# Editing a nanobody against a plant histone deacetylase

The target, a histone deacetylase from Pentapetalae (possibly a single domain of it): MEFWGVEVKSGQPLKVNLGEGKVLHLSQACLGEIKNTKSSDSVCLYVNVDGKKLVLGTLNSEKLPQQLFDLVFDKDFQISHNWKNGSVFFYGYKADQPIDGPSYPSRI

The starting binder, a 114-residue nanobody: QVQLVESGGGLVQAGGSLRLSCAASGSILSKIPVGWYRQAPGKQRELVAAIFLGGRTVYADSVKGRFTLSRDNAKNTVYLQMNSLKPEDTAVYYCNVFYGKQYWGQGTQVTVSS

Backbone model:
Amino acid sequence: MEFWGVEVKSGQPLKVNLGEGKVLHLSQACLGEIKNTKSSDSVCLYVNVDGKKLVLGTLNSEKLPQQLFDLVFDKDFQISHNWKNGSVFFYGYKADQPIDGPSYPSRI
Amino acid sequence: QVQLVESGGGLVQAGGSLRLSCAASGSILSKIPVGWYRQAPGKQRELVAAIFLGGRTVYADSVKGRFTLSRDNAKNTVYLQMNSLKPEDTAVYYCNVFYGKQYWGQGTQVTVSS
Repeated sequence: MEFWGVEVKSGQPLKVNLGEGKVLHLSQACLGEIKNTKSSDSVCLYVNVDGKKLVLGTLNSEKLPQQLFDLVFDKDFQISHNWKNGSVFFYGYKADQPIDGPSYPSRI
Repeated sequence: QVQLVESGGGLVQAGGSLRLSCAASGSILSKIPVGWYRQAPGKQRELVAAIFLGGRTVYADSVKGRFTLSRDNAKNTVYLQMNSLKPEDTAVYYCNVFYGKQYWGQGTQVTVSS
């Protein structure tokens, strides 16, 4: 089991490689430093897996700067966001593929 | 720059308890997850526990039911309560965060005598 965290910069989608026999638990996302407190930015979060682009959620720099997840990925994926004013941080942990369990409840 | 300081390590008999603390400059620990690692002599560093937003925690199988991770946002501190300690828990314990890069504390020694 390994703690996992990445920074996804504005305009720079990030490919996440799990490695053989691994799953990734995505646990939270949060906005990075908010430099302009006068703005209320809506930020869409995306994942691309198996050629499918899905919306993970929407953050707001004023009202909802962070979000919880309980998602499990068993394939490589790409994460991205549409925030022009900063980075979005994604956190979770990597684990080995379970031997005696066929699936997690929230797989993508 | 983030500075992390672990404390609360020491020598304890098997079956005993210790409480480790990880404190940071500023309020960073209220916003991002914190991981606790340990490294025993001659072994690879391993993740023992992590705490996420909303108080969600994960534990290594070797410590489940014995270790409890909690966060005090007002003090910008994360606590690792270690109960029913075993000699196998002897290691240097580190707290860790990711914020643009990896940040580690200096570590705190935990020694469990039989």

The site consists mostly of target strands, including F3, Q28, Q66, L68, F89, Y91 and Y93, with M1, F69 and D70 in loops. The binder meets it with all three complementarity-determining regions (CDRs) and framework residues Y37 and L47. Numbering is sequential along each chain and follows no antibody scheme. All structures here, and all reported gains and losses, are computed rather than measured.

## The three loops on the target's strands

Trial 1 makes P33V in CDR1, where the proline rests against target F3, Q28 and Y91. Carrying P33V, the binder is predicted to interact far more weakly than the running best, for now the starting design. No reliable binding pose emerges. Valine is similar in size, so the loop may depend on proline's ring and backbone restraint.

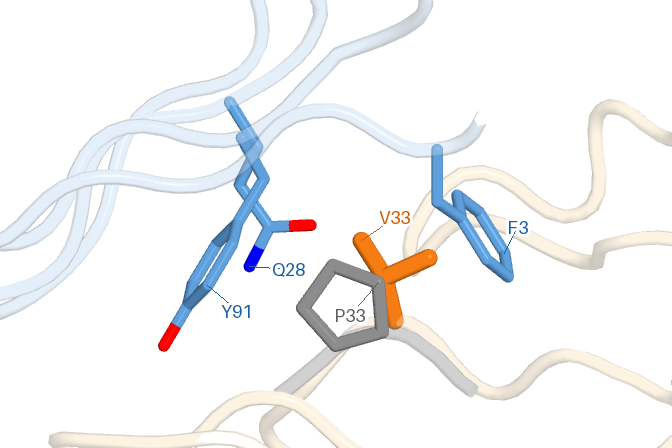
P33V beside target F3, Q28 and Y91, with the old side chain gray, the new one orange and target residues blue. In every panel, a dashed line is a polar contact in that particular model; the text follows the consensus of the predictions, so the two can differ.

Trial 2 makes L53I in CDR2. The leucine touches target Q66 and L68, and its backbone hydrogen-bonds to Q28. The variant's predicted grip loosens. Isoleucine keeps the hydrogen bond but trades L68 for Q28 and C30, while binder I32 loses target Y91. Branching at the beta carbon, next to the backbone, probably fits less well here.

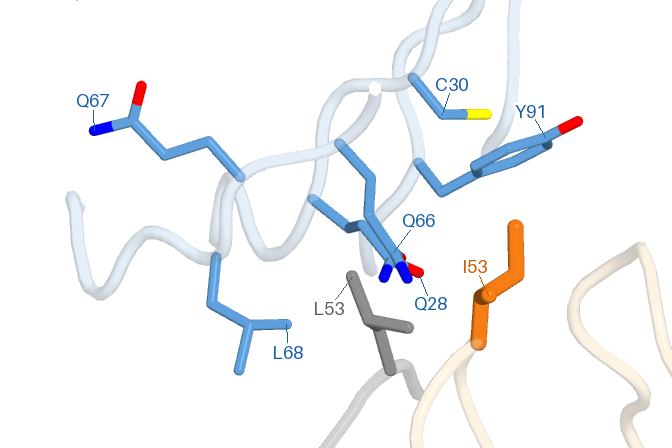
L53I with target Q28, C30, Q66 and L68.

Trial 3 pairs L53I with G100R in CDR3, where the glycine only grazes target E7 and F89. In the prediction, the pair hurts binding. Arginine contacts both and forms a salt bridge with E7, but isoleucine loses Q66 and L68. The new charge pair apparently cannot offset the edit at 53.

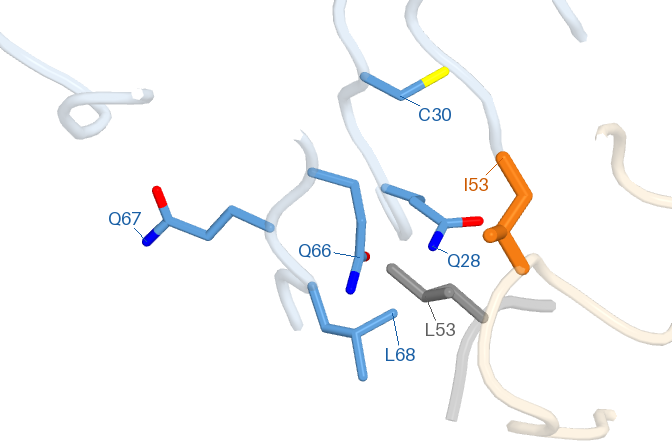
L53I with target Q28, Q66 and L68.

Trial 4 makes Y99P, replacing a CDR3 tyrosine that leans on target F89. The modelled interaction is much weaker than that of the running best, with no dependable pose. Proline removes the aromatic contact and a backbone NH, and may also distort the loop beside binder F98.

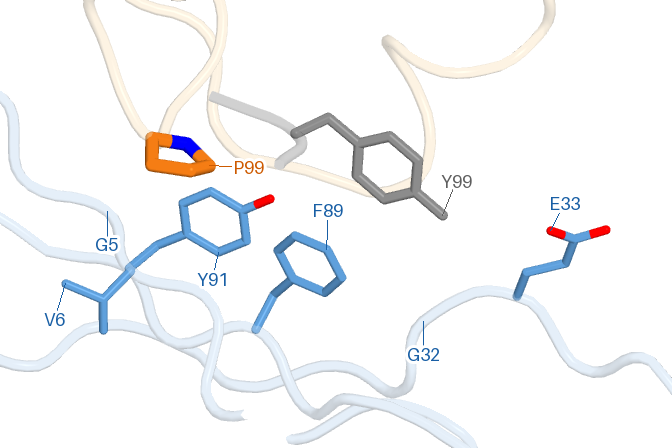
Y99P, overlaid on the earlier pose, near target F89 and Y91.

Trial 5 combines P33S and L53H, changing the residues that cover target F3, Q28 and Y91, and Q66 and L68, respectively. The computed grip loosens sharply, and the binder has no clear placement. Both edits add polarity to packing positions, but their effects cannot be separated.

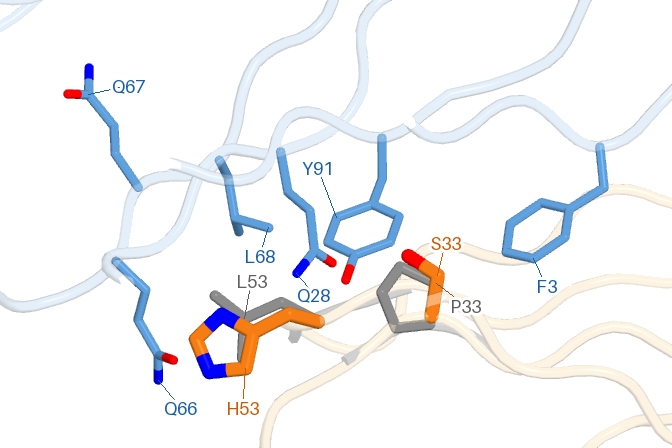
P33S and L53H, overlaid on the earlier pose, with target F3, Q28, L68 and Y91.

Trial 6 makes N96D and Y99L in CDR3. The asparagine brushes target F3, and the tyrosine lies against F89. Together the edits badly hurt predicted binding, leaving the pose uncertain. Either a charge beside F3 or the missing ring at 99 could be responsible.

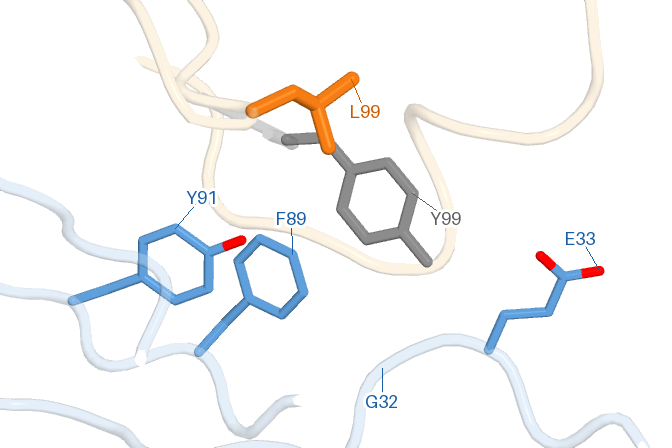
Y99L near target F89 and Y91.

Trial 7 makes I32W in CDR1, where the isoleucine contacts target Y91. Carrying I32W, the binder forms a stronger predicted interaction and becomes the running best. Tryptophan also contacts Y91, plausibly offering its ring a broader surface. Binder A50, N96 and F98 now pack against target F3, although F98 loses V6 and E7, and binder R56 loses its hydrogen bond to the target F69 backbone.

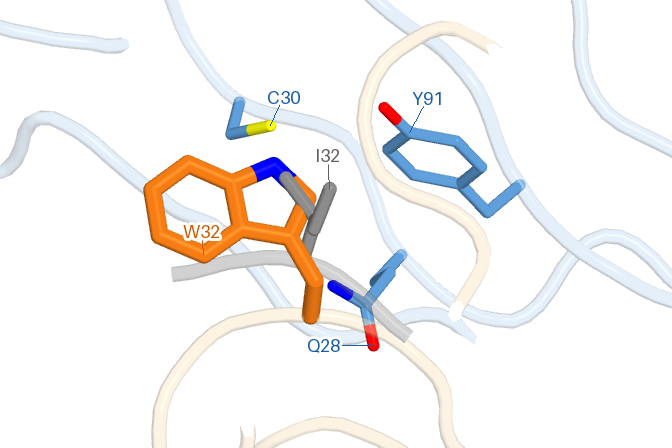
I32W with target Q28, C30 and Y91.

## CDR2, CDR3 and the surface around target Y91

Trial 8 makes F98S in CDR3. In the running best, this phenylalanine spans target F3, W4, G5 and Y91. The variant's modelled grip loosens drastically, and no convincing complex forms. Small, polar serine presumably leaves this largely aromatic patch uncovered.

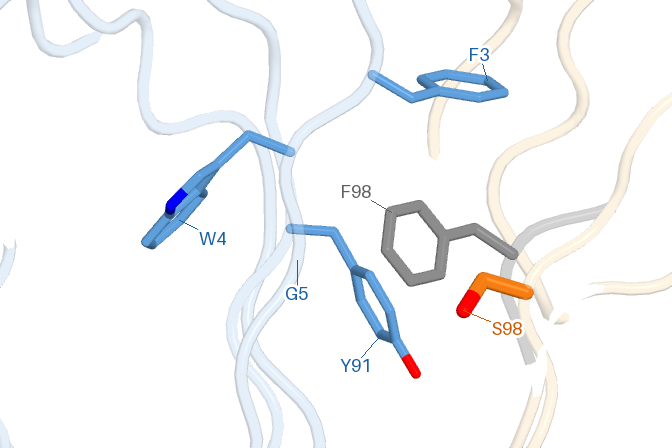
F98S, overlaid on the earlier pose, with target F3, W4, G5 and Y91.

Trial 9 combines F98P with F52Y in CDR2, where the phenylalanine sits against target F3, S27, G92 and Y93. The pair greatly hurts computed binding, and the pose is unresolved. Losing the ring at 98 could be enough, so this says little about tyrosine at 52.

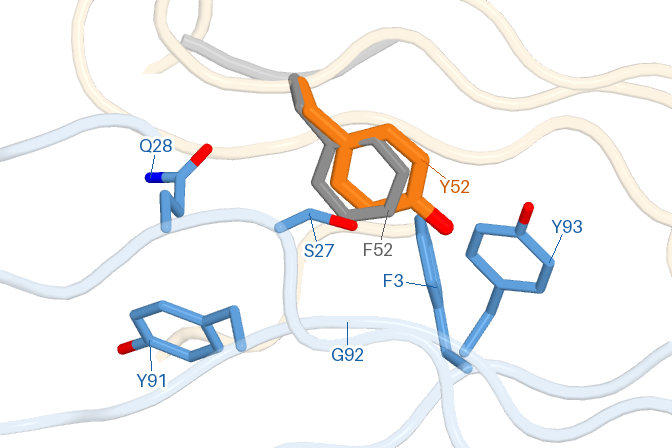
F52Y, overlaid on the earlier pose, with target F3, S27, G92 and Y93.

Trial 10 makes W32Y and L53M. The tryptophan contacts target Y91, while the leucine now touches Q28, Q66 and L68. With these edits, the predicted interaction is stronger than that of the running best, and both are carried forward. Tyrosine keeps an aromatic ring against Y91. Methionine retains the backbone hydrogen bond to Q28 and lies along Q66, Q67 and L68. Its flexible, unbranched chain may follow that strand well, but neither edit can be credited alone.

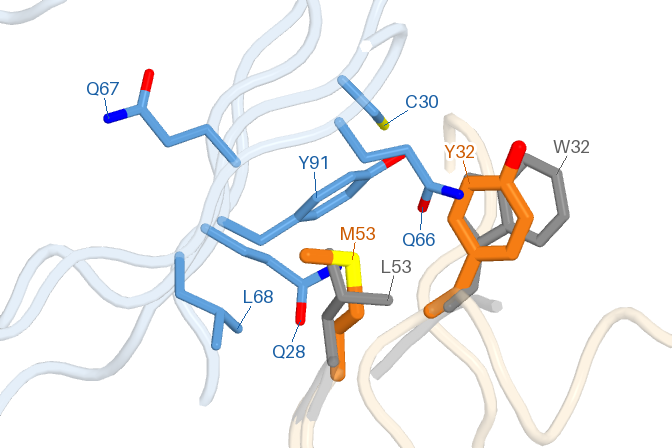
W32Y and L53M with target Q28, Q66, Q67, L68 and Y91.

## CDR2 beside the target's Q66 to L68 strand

Trial 11 makes G54D, at a CDR2 glycine that scarcely reaches target L68. The variant's predicted grip loosens. Aspartate packs against L68 and binder R56 regains its bond to the target F69 backbone, but binder M53 loses target Q67. A charge against leucine may be costly, or the turn may need glycine's flexibility.

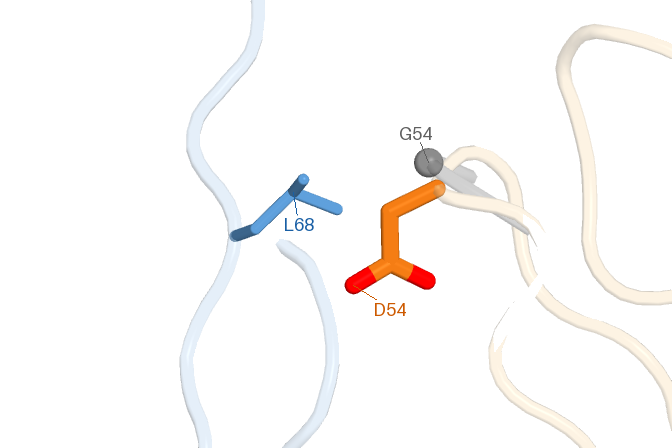
G54D beside target L68.

Trial 12 combines F98E with R56L, replacing the ring over target F3, W4, G5 and Y91 and a CDR2 arginine that now hydrogen-bonds to target S27. The pair severely hurts modelled binding and gives no trustworthy pose. Charge on the aromatic patch is a likely cause, though the contribution of R56L is unknown.

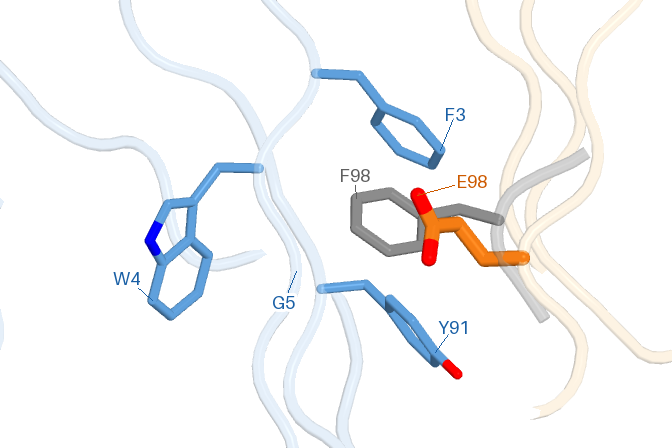
F98E with target F3, W4, G5 and Y91.

Trial 13 makes M53I, where the methionine runs along target Q66, Q67 and L68. Carrying M53I, the binder is predicted to interact more weakly than the running best. Isoleucine gives up Q67 and packs against Q28, while binder K31 loses a backbone hydrogen bond to that glutamine. As in trial 2, beta branching seems to disturb the fit around Q28.

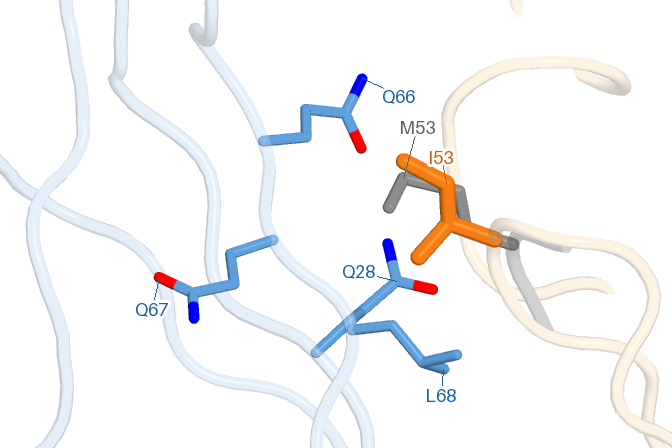
M53I with target Q28, Q66, Q67 and L68.

## The loops around target F3

Trial 14 makes P33G, removing the CDR1 ring that meets target F3, Q28 and Y91. The computed grip loosens greatly, with no settled pose. Glycine supplies neither packing surface nor rigidity, which fits the idea that proline provides both.

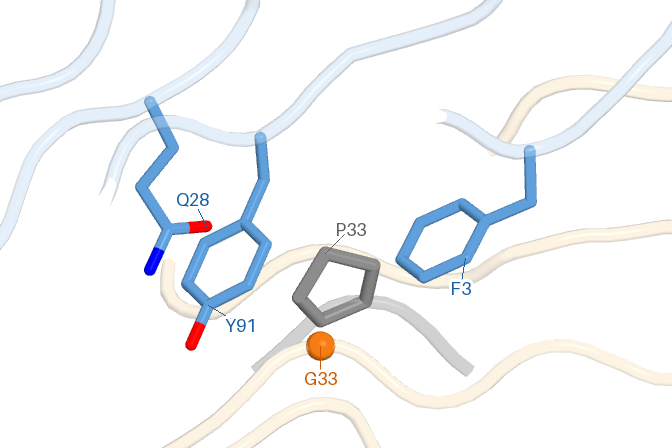
P33G with target F3, Q28 and Y91.

Trial 15 changes the same proline with P33L and adds Y59E, at a tyrosine in marginal contact with target M1. The pair hurts predicted binding badly, and no reliable complex results. The earlier edits at 33 make P33L the likelier cause, although it is not tested alone.

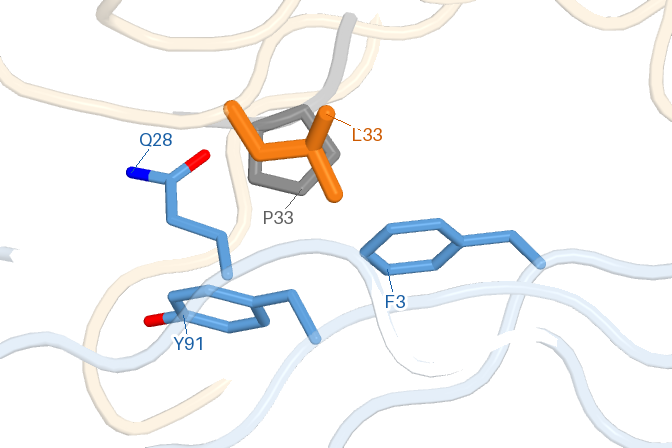
P33L with target F3, Q28 and Y91.

Trial 16 makes G35D and F98Y. The CDR1 glycine just reaches target F3, which the phenylalanine covers along with W4, G5 and Y91. The modelled interaction is far weaker than that of the running best, and its geometry is uncertain. Aspartate may crowd F3, or tyrosine's hydroxyl may not fit; the trial cannot tell these apart.

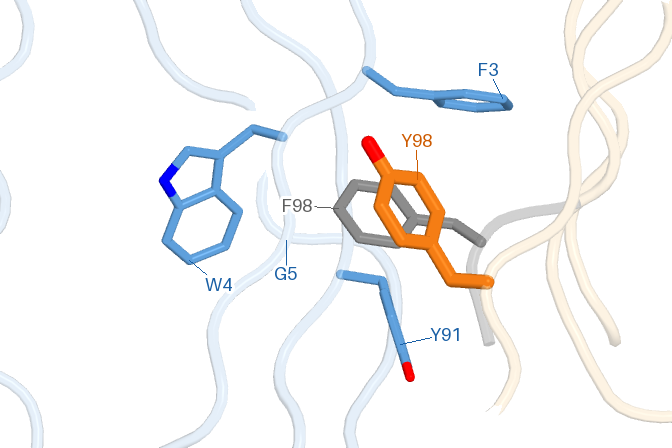
F98Y, overlaid on the earlier pose, with target F3, W4, G5 and Y91.

Trial 17 makes F98D alone, on that same target patch. The variant's predicted grip loosens sharply, without a credible pose. Like serine, aspartate is short and polar, and it probably cannot replace the ring's nonpolar packing.

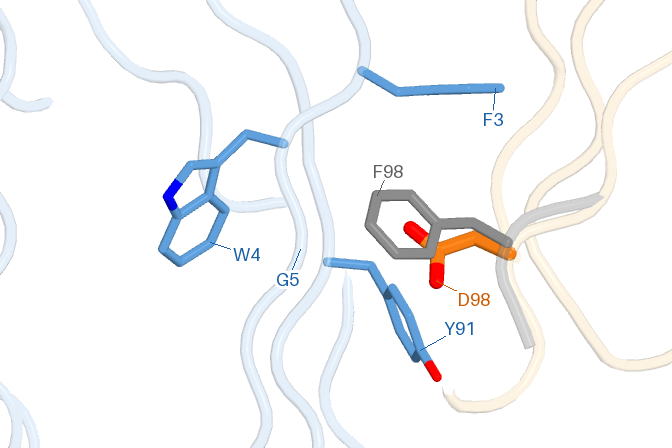
F98D, overlaid on the earlier pose, with target F3, W4, G5 and Y91.

Trial 18 combines P33L with M53V, altering the contacts to target F3, Q28 and Y91 and to the Q66 to L68 strand. The edits greatly hurt computed binding, and the binder finds no definite position. Losing proline while adding a beta branch at 53 offers two plausible causes.

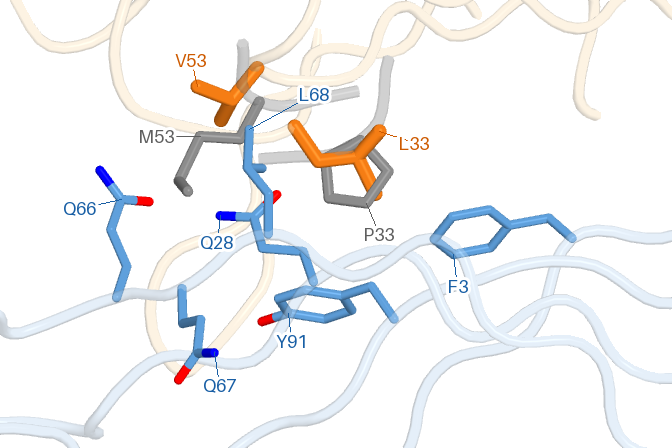
P33L and M53V with target F3, Q28, Q66, L68 and Y91.

Trial 19 makes F52M, replacing the CDR2 ring against target F3, S27, G92 and Y93. Carrying F52M, the binder forms a much weaker predicted interaction than the running best, with no dependable pose. Methionine is also hydrophobic, so the flat, rigid shape of phenylalanine probably matters.

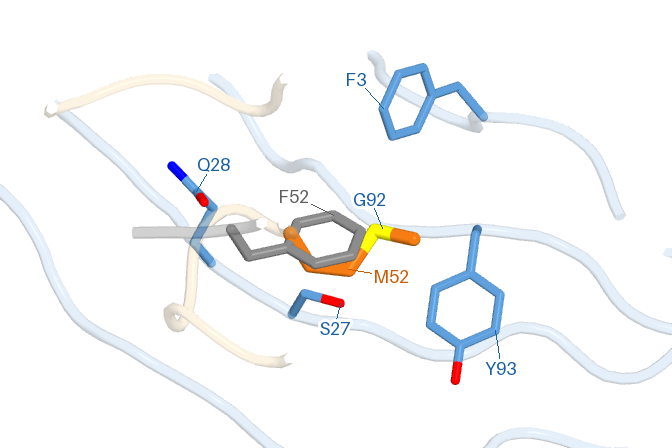
F52M, overlaid on the earlier pose, with target F3, S27, G92 and Y93.

## The interface as a whole

The overall best design comes from trial 10 and differs from the start by I32Y and L53M. It is predicted to bind better than the start, with a confidently modelled interface.

Its sequence: QVQLVESGGGLVQAGGSLRLSCAASGSILSKYPVGWYRQAPGKQRELVAAIFMGGRTVYADSVKGRFTLSRDNAKNTVYLQMNSLKPEDTAVYYCNVFYGKQYWGQGTQVTVSS

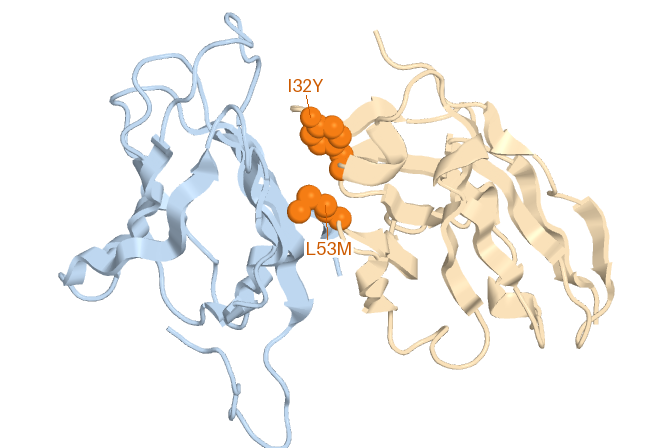
The final complex, with the target pale blue, the binder pale orange and side chains that differ from the start as orange spheres.

The predictions favor a binder that covers the target's aromatic surface around F3, Y91 and Y93. Binder P33, F52 and F98 appear to carry this contact, and every variant that changes one of them fares far worse. Keep proline at 33 and phenylalanine at 52 and 98. Y99 is also worth keeping, though only its proline edit is tested alone. Framework Y37 and L47, never edited, hold the target's first residues through packing and hydrogen bonds.

At binder position 32, the predictions favor an aromatic ring against target Y91. At 53 they favor methionine or leucine along the Q66 to L68 strand, with the backbone bonded to Q28. They argue against beta branching at 53, aspartate in place of G54, and small polar or acidic side chains at 98. An added contact is not enough: variants that gain a salt bridge or hydrogen bond at the edge can still be predicted to bind more weakly.